The target is a KTSC domain-containing protein from a Flavobacteriales bacterium, or possibly one domain of it: MRSLFLLSGLLVGLWAHGQDCYDLSGNSSWISLACHYDDGRMLIRMQGNDYVFCGVPSSIFNGLIRADSPGEYYQAYIKGRYSCY

The starting design is a minibinder of 94 residues: SEEEAVLAALKAIVNAIFDPPPDEEDDPEVDYLFGQLEALIQRYGLSEAGREFLRSKLRFWENFQRTENWRRLSEQEQRNIRERMERLRRLAEQ

A model of the two together, with the target as the first chain:
């Protein structure tokens, strides 16, 4: 028997790990996507450009994706914070 | 019901008013949305639930203005948010 299970298990594990992404374009005219990663990075797509934030708690990400107004939430809780530098 | 639909429309318009970035004065989309909100209130009135929603939105931004996160906004961004708040406050007080 060939060791196909080991290769498949490794690929599946790596692929399934490390991100949680939501489409926000139904709730915002300018914020279309937000992703949060296990290492605390967050990606937000705003006006077609991707911006990366660091040290973002899950609670902040969850607030953004659940917000009735994602743009309002971004201005209040995210803008000017979580710089990767 | 009509009451539920009017409240849902009011909430959607108000949330849309505060979604755009506050980096431009005289944003025509925000002005258009305020026109829609005013027309909705003129036609159907402002229910107690609707008025409480407006007050809750104002309270959120009033509380936010006392935080460090508010101070990270530019002076222009702060002015533009205050303008949206002032327009909303006039409607909530009618």
């Amino acid at each position: 028997m060939r060791s196909l299970f080991l290769l498949s298990g490794l690929l599946v594990g790596l692929w399934a790990h490390g991100q949680d992404c939501y489409d926000l374009s139904g709730n915002s005219s300018w914020i279309s996507l937000a992703c949060h990663y296990d290492d605390g990075r967050m990606l937000i797509r705003m006006q077609g450009n991707d911006y990366v934030f660091c040290g973002v708690p899950s609670s902040i990400f969850n607030g953004l994706i659940r917000a009735d107004s994602p743009g309002e939430y971004y201005q209040a809780y995210i803008k000017g914070r979580y710089s990767c530098y | 019901s009509e009451e539920e639909a009017v409240l849902a429309a009011l909430k959607a318009i108000v949330n849309a008013i505060f979604d755009p970035p506050p980096d431009e004065e005289d944003d025509p989309e925000v002005d258009y949305l305020f026109g829609q909100l005013e027309a909705l209130i003129q036609r159907y009135g402002l229910s107690e639930a609707g008025r409480e929603f407006l007050r809750s939105k104002l309270r959120f931004w009033e509380n936010f203005q006392r935080t460090e996160n508010w101070r990270r906004l530019s002076e222009q961004e702060q002015r533009n948010i205050r303008e949206r708040m002032e327009r909303l406050r006039r409607l909530a007080e009618q």

The site has two parts. A helical stretch of the target presents Pro70, Gly71, Glu72, Gln75, Ala76 and Tyr77. Around it lie loops carrying Asn27 to Trp30, Gln47, Asp68, Ser69, and Lys79 to Arg81. The binder meets this surface with its first helix and the following loop, and with helices 3, 4 and 5.

All structures and outcomes here are computed, and none has been checked by experiment. Each design is made from, and compared with, the best one so far, which we call the reference.

## Design 1: Pro22→His and Arg72→Gln

Together, Pro22→His and Arg72→Gln probably impair binding severely. In the starting design, the binder's Pro22 sits in a loop and rests against the target's Gln75. The binder's Arg72, in helix 4, leans on the target's Gly80, close to the like charge of target Arg81.

The variant yields no reliable model of the complex, so there are no new contacts to read. Losing proline may loosen the loop, and the shorter glutamine may give up useful packing, but we cannot separate the two effects. Neither substitution is kept.

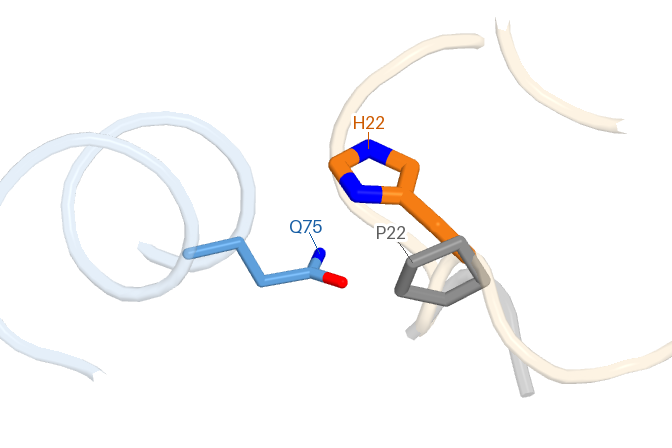
Pro22→His beside the target's Gln75, with the old side chain in gray, the new one in orange and target residues in blue. Here and below, any dashes link polar atoms that lie close in one sampled model; the text counts only contacts that most of the models share.

## Design 2: Pro20→Ile

In our computational screen, Pro20→Ile is predicted to strengthen binding. Position 20 lies in the loop just after the binder's first helix, and both proline and isoleucine only graze the target's Trp30. Elsewhere, the binder's Asn15 gains packing against target Ser69, while its Arg72 loses packing against target Gly80.

The local contact does not explain the gain. One possibility is that removing the proline ring lets the end of the helix settle more comfortably on the target. This design becomes the reference.

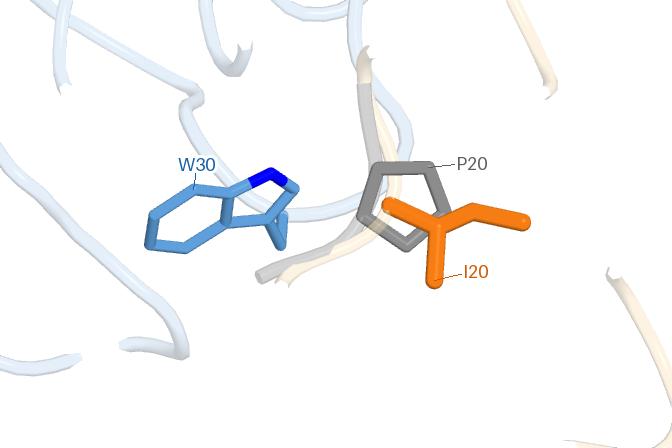
Pro20→Ile next to the target's Trp30.

## Design 3: Asp19→Ser and Leu73→Tyr

The pair Asp19→Ser and Leu73→Tyr greatly weakens predicted binding. The binder's Asp19, at the end of helix 1, lies against the target's Ser28 and hydrogen bonds to it and to the backbone of Ser29 and Gly71. Its own backbone bonds to target Trp30 and Ser69. The binder's Leu73, in a loop, only brushes target Gln75.

The variant cannot be placed on the target with confidence. Serine is shorter than aspartate and uncharged, so it plausibly fails to sustain that network, although the tyrosine may contribute to the loss. The reference stays.

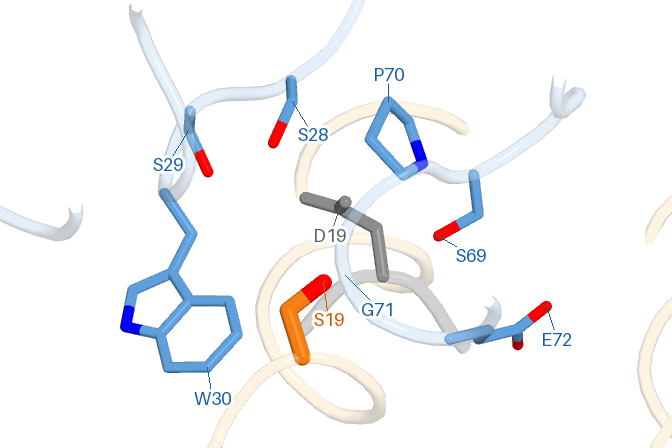
Asp19→Ser among the target's Ser28 to Trp30 and Ser69 to Glu72.

## Design 4: Asn69→Tyr

The thing to know about Asn69→Tyr is that it strengthens the modelled interaction with the target. The binder's Asn69, in helix 4, hydrogen bonds to the backbone of target Ala76. Tyrosine gives up that bond and lies against target Arg81.

Arginine offers a long aliphatic stem and a flat, positively charged end, both good partners for an aromatic ring. That broader contact seems to be worth more here than the hydrogen bond. Tyr69 joins Ile20 in the reference.

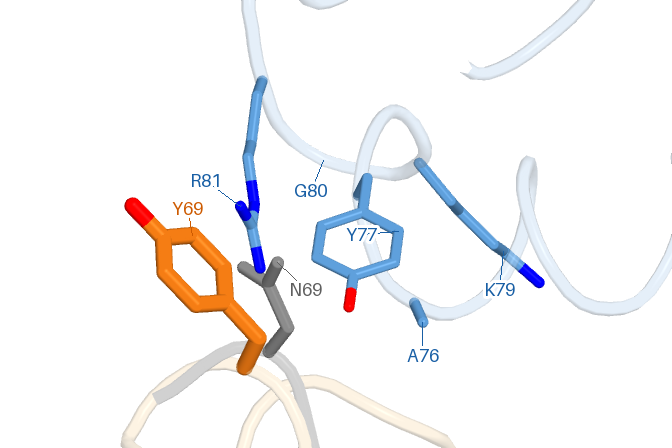
Asn69→Tyr with the target's Ala76, Tyr77, Lys79, Gly80 and Arg81.

## Design 5: Trp61→Leu and Tyr69→Asn

Combining Trp61→Leu with Tyr69→Asn probably makes little difference to binding. The binder's Trp61, in helix 3, presses against target Glu72 and hydrogen bonds to it, whereas leucine scarcely reaches it. The restored Asn69 trades contact with target Arg81 for packing and a hydrogen bond at target Ala76.

Other binder residues adjust. Phe64 gains contact with target Gln75, Phe60 loses it with target Ala76, Phe18 loses a backbone bond to target Glu72, and Arg72 comes close to target Arg81. Given design 4, we might expect a loss, and these contacts do not clearly explain its absence. Trp61 appears replaceable, at least alongside Asn69. The reference is unchanged.

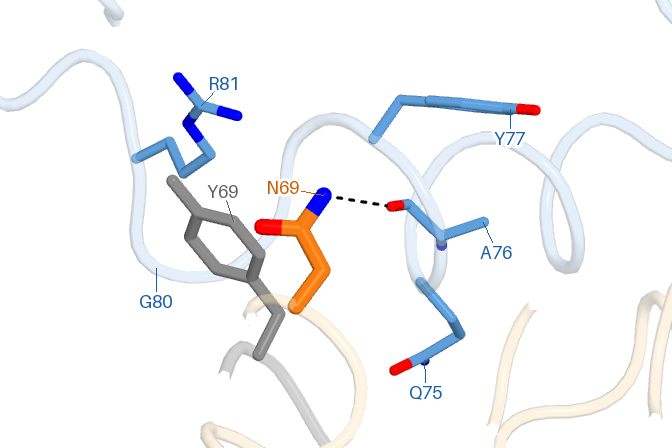
Tyr69→Asn with the target's Gln75, Ala76, Tyr77, Gly80 and Arg81.

## Design 6: Ser56→Ala

In our computational screen, Ser56→Ala is predicted to leave binding essentially unchanged. Position 56 is in the binder's third helix, and neither residue makes a lasting contact with the target. Alanine generally favors a helix more than serine does, but that brings no evident benefit here. The reference keeps its serine.

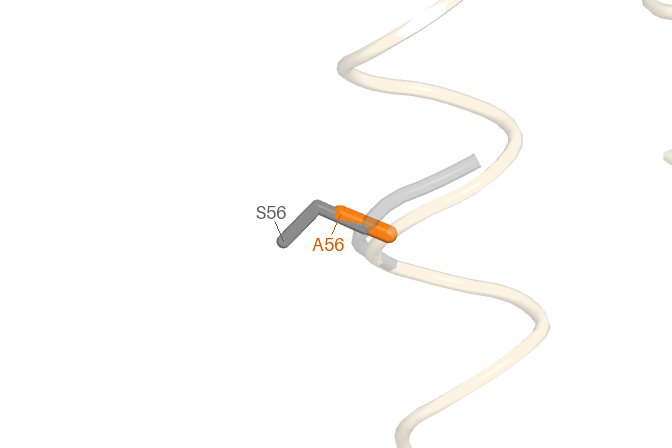
Ser56→Ala, with no target residue close enough to be drawn.

## Design 7: Asp19→Pro

Asp19→Pro sharply weakens predicted binding. The binder's aspartate ties together the target's loop at Ser28 to Trp30 and the start of its helix near Gly71. With proline, no dependable bound arrangement emerges.

Proline has no side-chain group to accept hydrogen bonds and no backbone NH to donate one, and it can distort a helix. Any of these could matter. Since this substitution comes alone, the loss can be assigned to position 19. Aspartate stays.

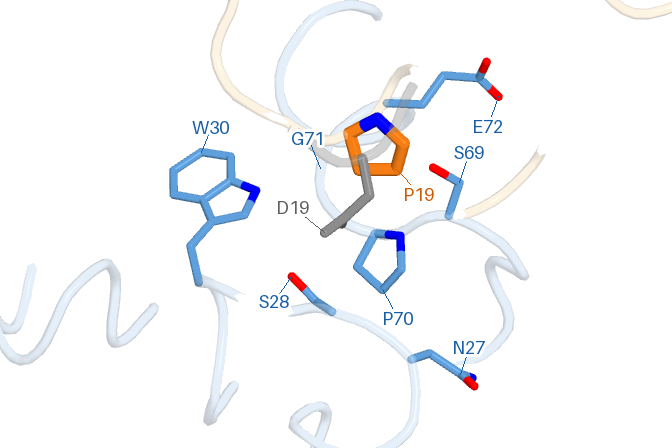
Asp19→Pro, laid onto the earlier design's pose, with the target's Asn27, Ser28, Trp30 and Ser69 to Glu72.

## Design 8: Asp19→Lys and Ile20→Met

The thing to know about Asp19→Lys with Ile20→Met is that the pair greatly weakens the modelled interaction. In the reference, the binder's Asp19 holds its hydrogen bond network while Ile20 lightly touches target Ser29 and Trp30. The variant has no trustworthy placement on the target.

Backbone NH groups at the start of a helix, where target Gly71 sits, generally welcome a negative charge. Lysine is long and positive, and its side chain cannot accept hydrogen bonds. It is the likelier cause, although methionine is not tested alone. Both substitutions are dropped.

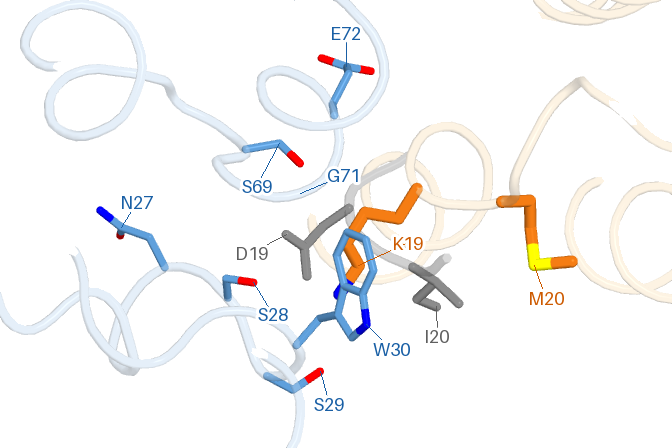
Asp19→Lys and Ile20→Met with the target's Asn27 to Trp30, Ser69, Gly71 and Glu72.

## Design 9: Leu73→Glu and Arg82→Glu

Together, Leu73→Glu and Arg82→Glu probably improve binding. The binder's Leu73 only skims target Gln75 and Lys79, while glutamate forms a hydrogen bond with the first and a salt bridge with the second. Binder position 82, in helix 5, has no stable target contact before or after. Hydrogen bonds from binder Phe18 and Arg72 to the backbone of target Glu72 and Gly80, respectively, are lost.

Glu73 offers the more visible explanation, since it gives polar target residues a complementary partner. Still, Glu82 could help through overall charge or the binder's fold. Both enter the reference.

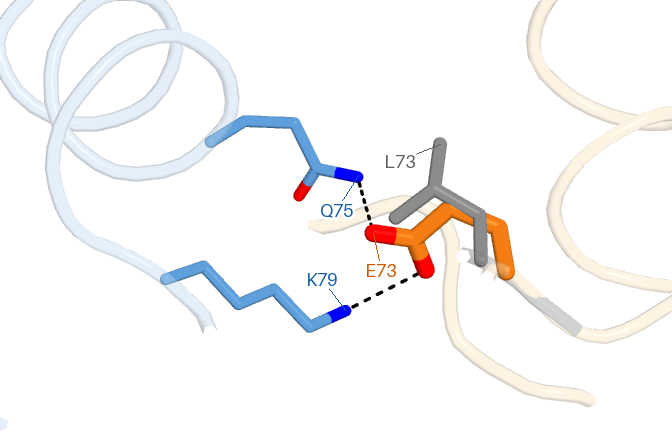
Leu73→Glu with the target's Gln75 and Lys79.

## Design 10: Tyr69→Trp

In our computational screen, Tyr69→Trp is predicted to leave binding about where it is. Tryptophan rests against the target's Arg81 as tyrosine does, and the binder's Phe18 regains its backbone bond to target Glu72. Either aromatic side chain appears to serve, with no clear reward for the larger one. The reference retains Tyr69.

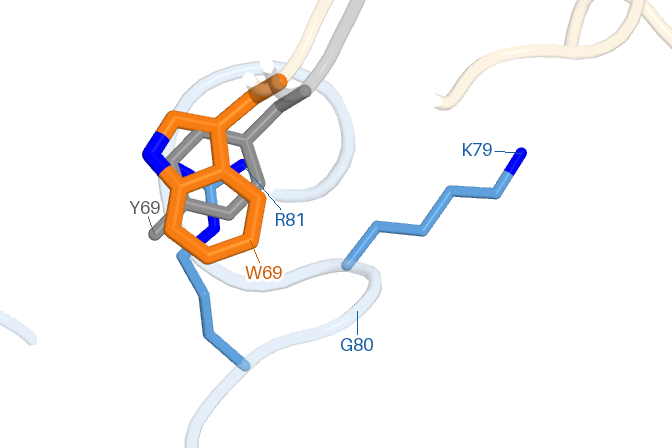
Tyr69→Trp with the target's Lys79, Gly80 and Arg81.

## Design 11: Phe60→Asn

Phe60→Asn weakens predicted binding by a wide margin. The binder's Phe60 extends from helix 3 onto the target's helix, covering parts of Glu72, Ala76 and Tyr77. With asparagine, the binder docks differently, and position 60 ends up against target Cys54.

That new contact belongs to a different, poorer arrangement. A small polar amide probably cannot replace the ring's nonpolar surface at the original site. Phe60 stays.

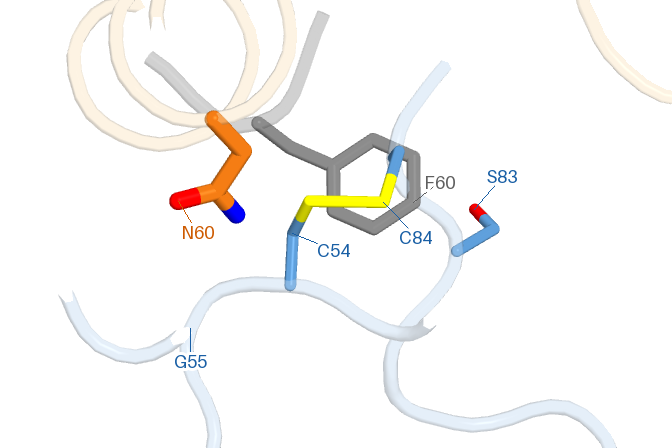
Phe60→Asn, with the old binder laid onto the new pose, near the target's Cys54, Gly55, Ser83 and Cys84.

## Design 12: Asp19→Trp

The thing to know about Asp19→Trp is that it drastically weakens the modelled interaction. The binder's bonds to target Ser28, Ser29 and Gly71 rely on a compact hydrogen bond acceptor, and with tryptophan no convincing complex is found.

A bulky indole probably neither fits this spot nor satisfies its donors. Serine, proline, lysine and tryptophan differ widely, yet all lack the carboxylate, which suggests a common reason for their results. The reference is unchanged.

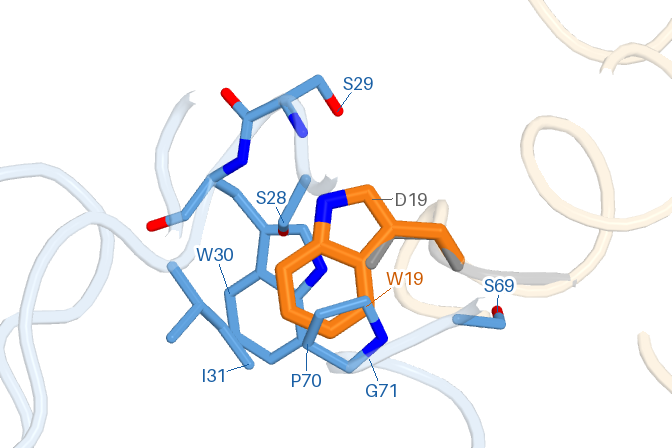
Asp19→Trp, laid onto the earlier design's pose, with the target's Ser28 to Ile31 and Ser69 to Gly71.

## Design 13: Glu24→Gln and Ser56→Ala

Together, Glu24→Gln and Ser56→Ala probably improve binding. Binder position 24 lies in the loop after helix 1, and position 56 in helix 3. Neither holds a steady contact with the target in either design, so the contacts do not explain the result.

Ser56→Ala alone is neutral in design 6, which points toward the charge removed at position 24 or toward the combination. That comparison uses an earlier reference, however, so the inference is tentative. Both substitutions are carried forward.

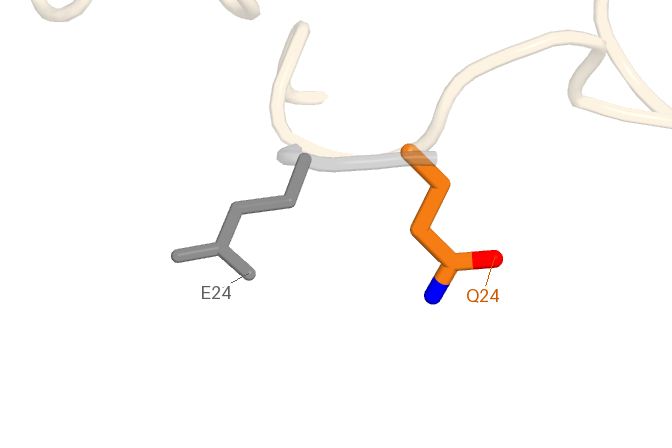
Glu24→Gln, with no target residue close enough to be drawn.

## Design 14: Phe60→Lys and Arg72→Thr

In our computational screen, Phe60→Lys with Arg72→Thr is predicted to weaken binding substantially. The binder's Lys60 still lies against target Glu72 and adds a salt bridge to it, but gives up the ring's contacts with target Ala76 and Tyr77. Thr72 loses the binder's slight contact with target Gly80, and binder Glu73 no longer presses against target Lys79.

Threonine may share responsibility, but the result agrees with design 11. A salt bridge apparently does not make up for lost nonpolar packing at position 60. Neither substitution is kept.

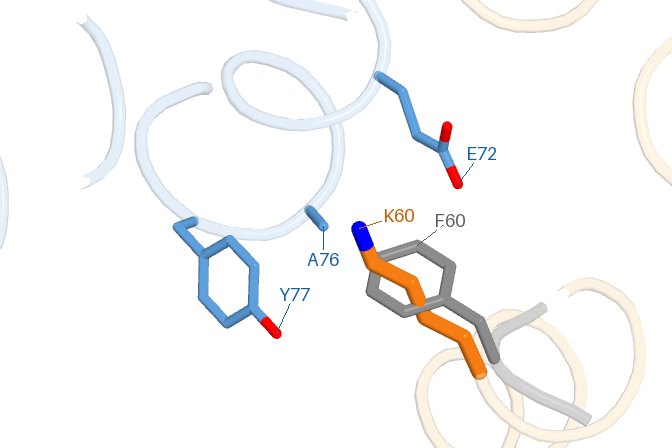
Phe60→Lys with the target's Glu72, Ala76 and Tyr77.

## Design 15: Tyr69→Pro and Glu73→Leu

The pair Tyr69→Pro and Glu73→Leu greatly weakens predicted binding. The binder's Pro69 hardly reaches target Arg81, and may also disturb helix 4. Leu73 only brushes target Gln75, losing glutamate's hydrogen bond there along with its packing and salt bridge at target Lys79.

Both substitutions loosen the binder's hold on the same target loop, and we cannot apportion the loss between them. The reference stays.

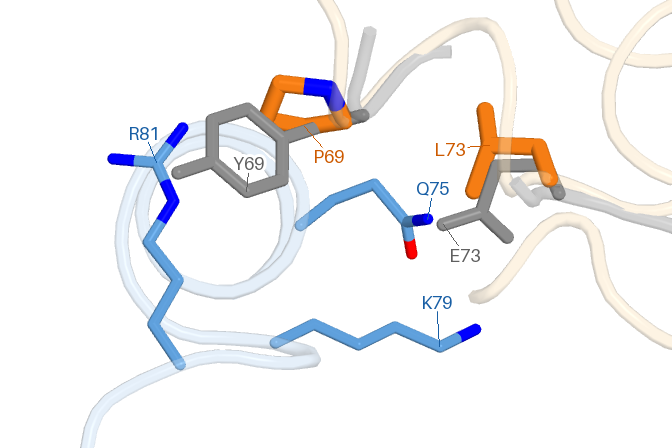
Glu73→Leu and Tyr69→Pro with the target's Gln75, Lys79 and Arg81.

## Design 16: Tyr69→Ala

The thing to know about Tyr69→Ala is that it weakens the modelled interaction, though less than the preceding pair does. The binder's tyrosine lies along target Arg81, which alanine can only graze.

Alanine suits a helix well, so the loss probably reflects the missing ring. It also lacks the amide with which asparagine bonds to target Ala76. Tyr69 is retained.

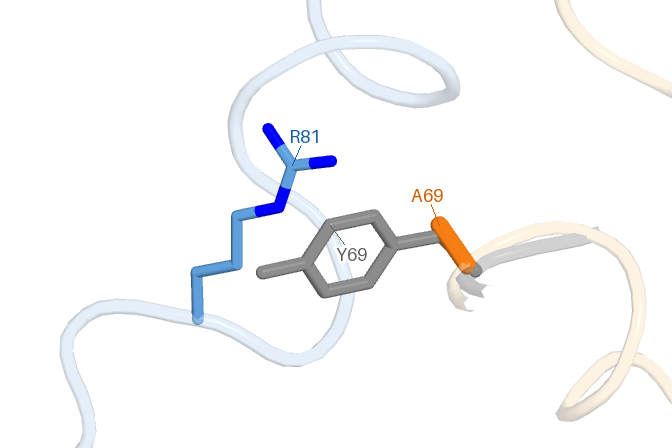
Tyr69→Ala beside the target's Arg81.

## Design 17: Phe64→Ser

Phe64→Ser probably impairs binding severely. The binder's Phe64, one helical turn beyond Phe60, rests on target Ala76. With serine, the binder has no reliable position on the target.

Alanine's small side chain leaves room for a large ring to approach the target's helix. Serine probably leaves that surface uncovered, and may also deprive neighboring binder residues of support. The reference is unchanged.

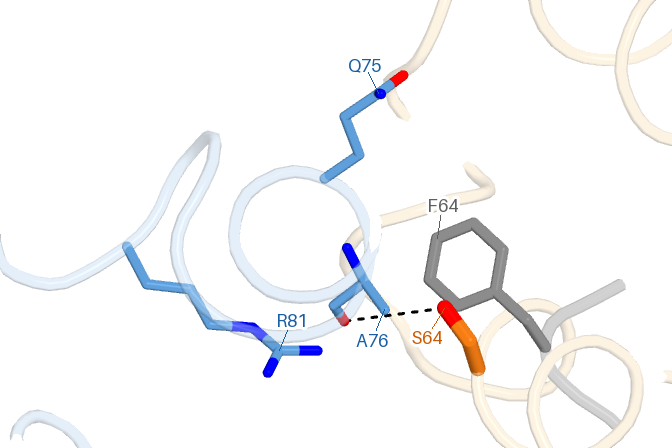
Phe64→Ser with the target's Gln75, Ala76 and Arg81.

## What this target wants from a binder

The best design overall is design 13: SEEEAVLAALKAIVNAIFDIPPDQEDDPEVDYLFGQLEALIQRYGLSEAGREFLRAKLRFWENFQRTEYWRRESEQEQRNIEERMERLRRLAEQ

It carries Pro20→Ile, Glu24→Gln, Ser56→Ala, Asn69→Tyr, Leu73→Glu and Arg82→Glu. Its interface is modelled with confidence, and it is predicted to bind far better than the starting design.

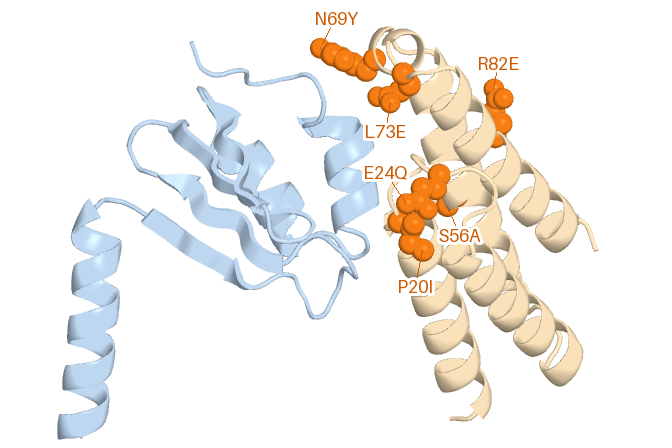
The whole final complex, with the target in pale blue, the binder in pale orange and the side chains that differ from the start as orange spheres.

The predictions favor a polar anchor and a nonpolar patch. The anchor is the binder's Asp19, a short carboxylate between the target's Ser28 loop and Gly71. The patch is the binder's Phe60 and Phe64, whose rings cover the target's helix around Ala76. Nearby, binder Phe18, Lys57 and Trp61 surround target Glu72, though Trp61 seems less essential. Binder Asn15 meets target Asp68 and Ser69, and Pro21 and Pro22 meet target Trp30 and Gln75. None of these supporting residues is tested alone.

At the target's positively charged loop, the predictions favor tyrosine or tryptophan at binder position 69 against Arg81, and an acidic residue at position 73, which joins binder Glu77 in pairing with Lys79. They also prefer isoleucine to proline at position 20 and favor Gln24 with Ala56, for reasons the contacts leave open.

They argue against replacing Asp19, exchanging either ring at 60 or 64 for a polar side chain, or shrinking position 69 to alanine or proline. Changing Pro22 and Arg72 together also calls for caution.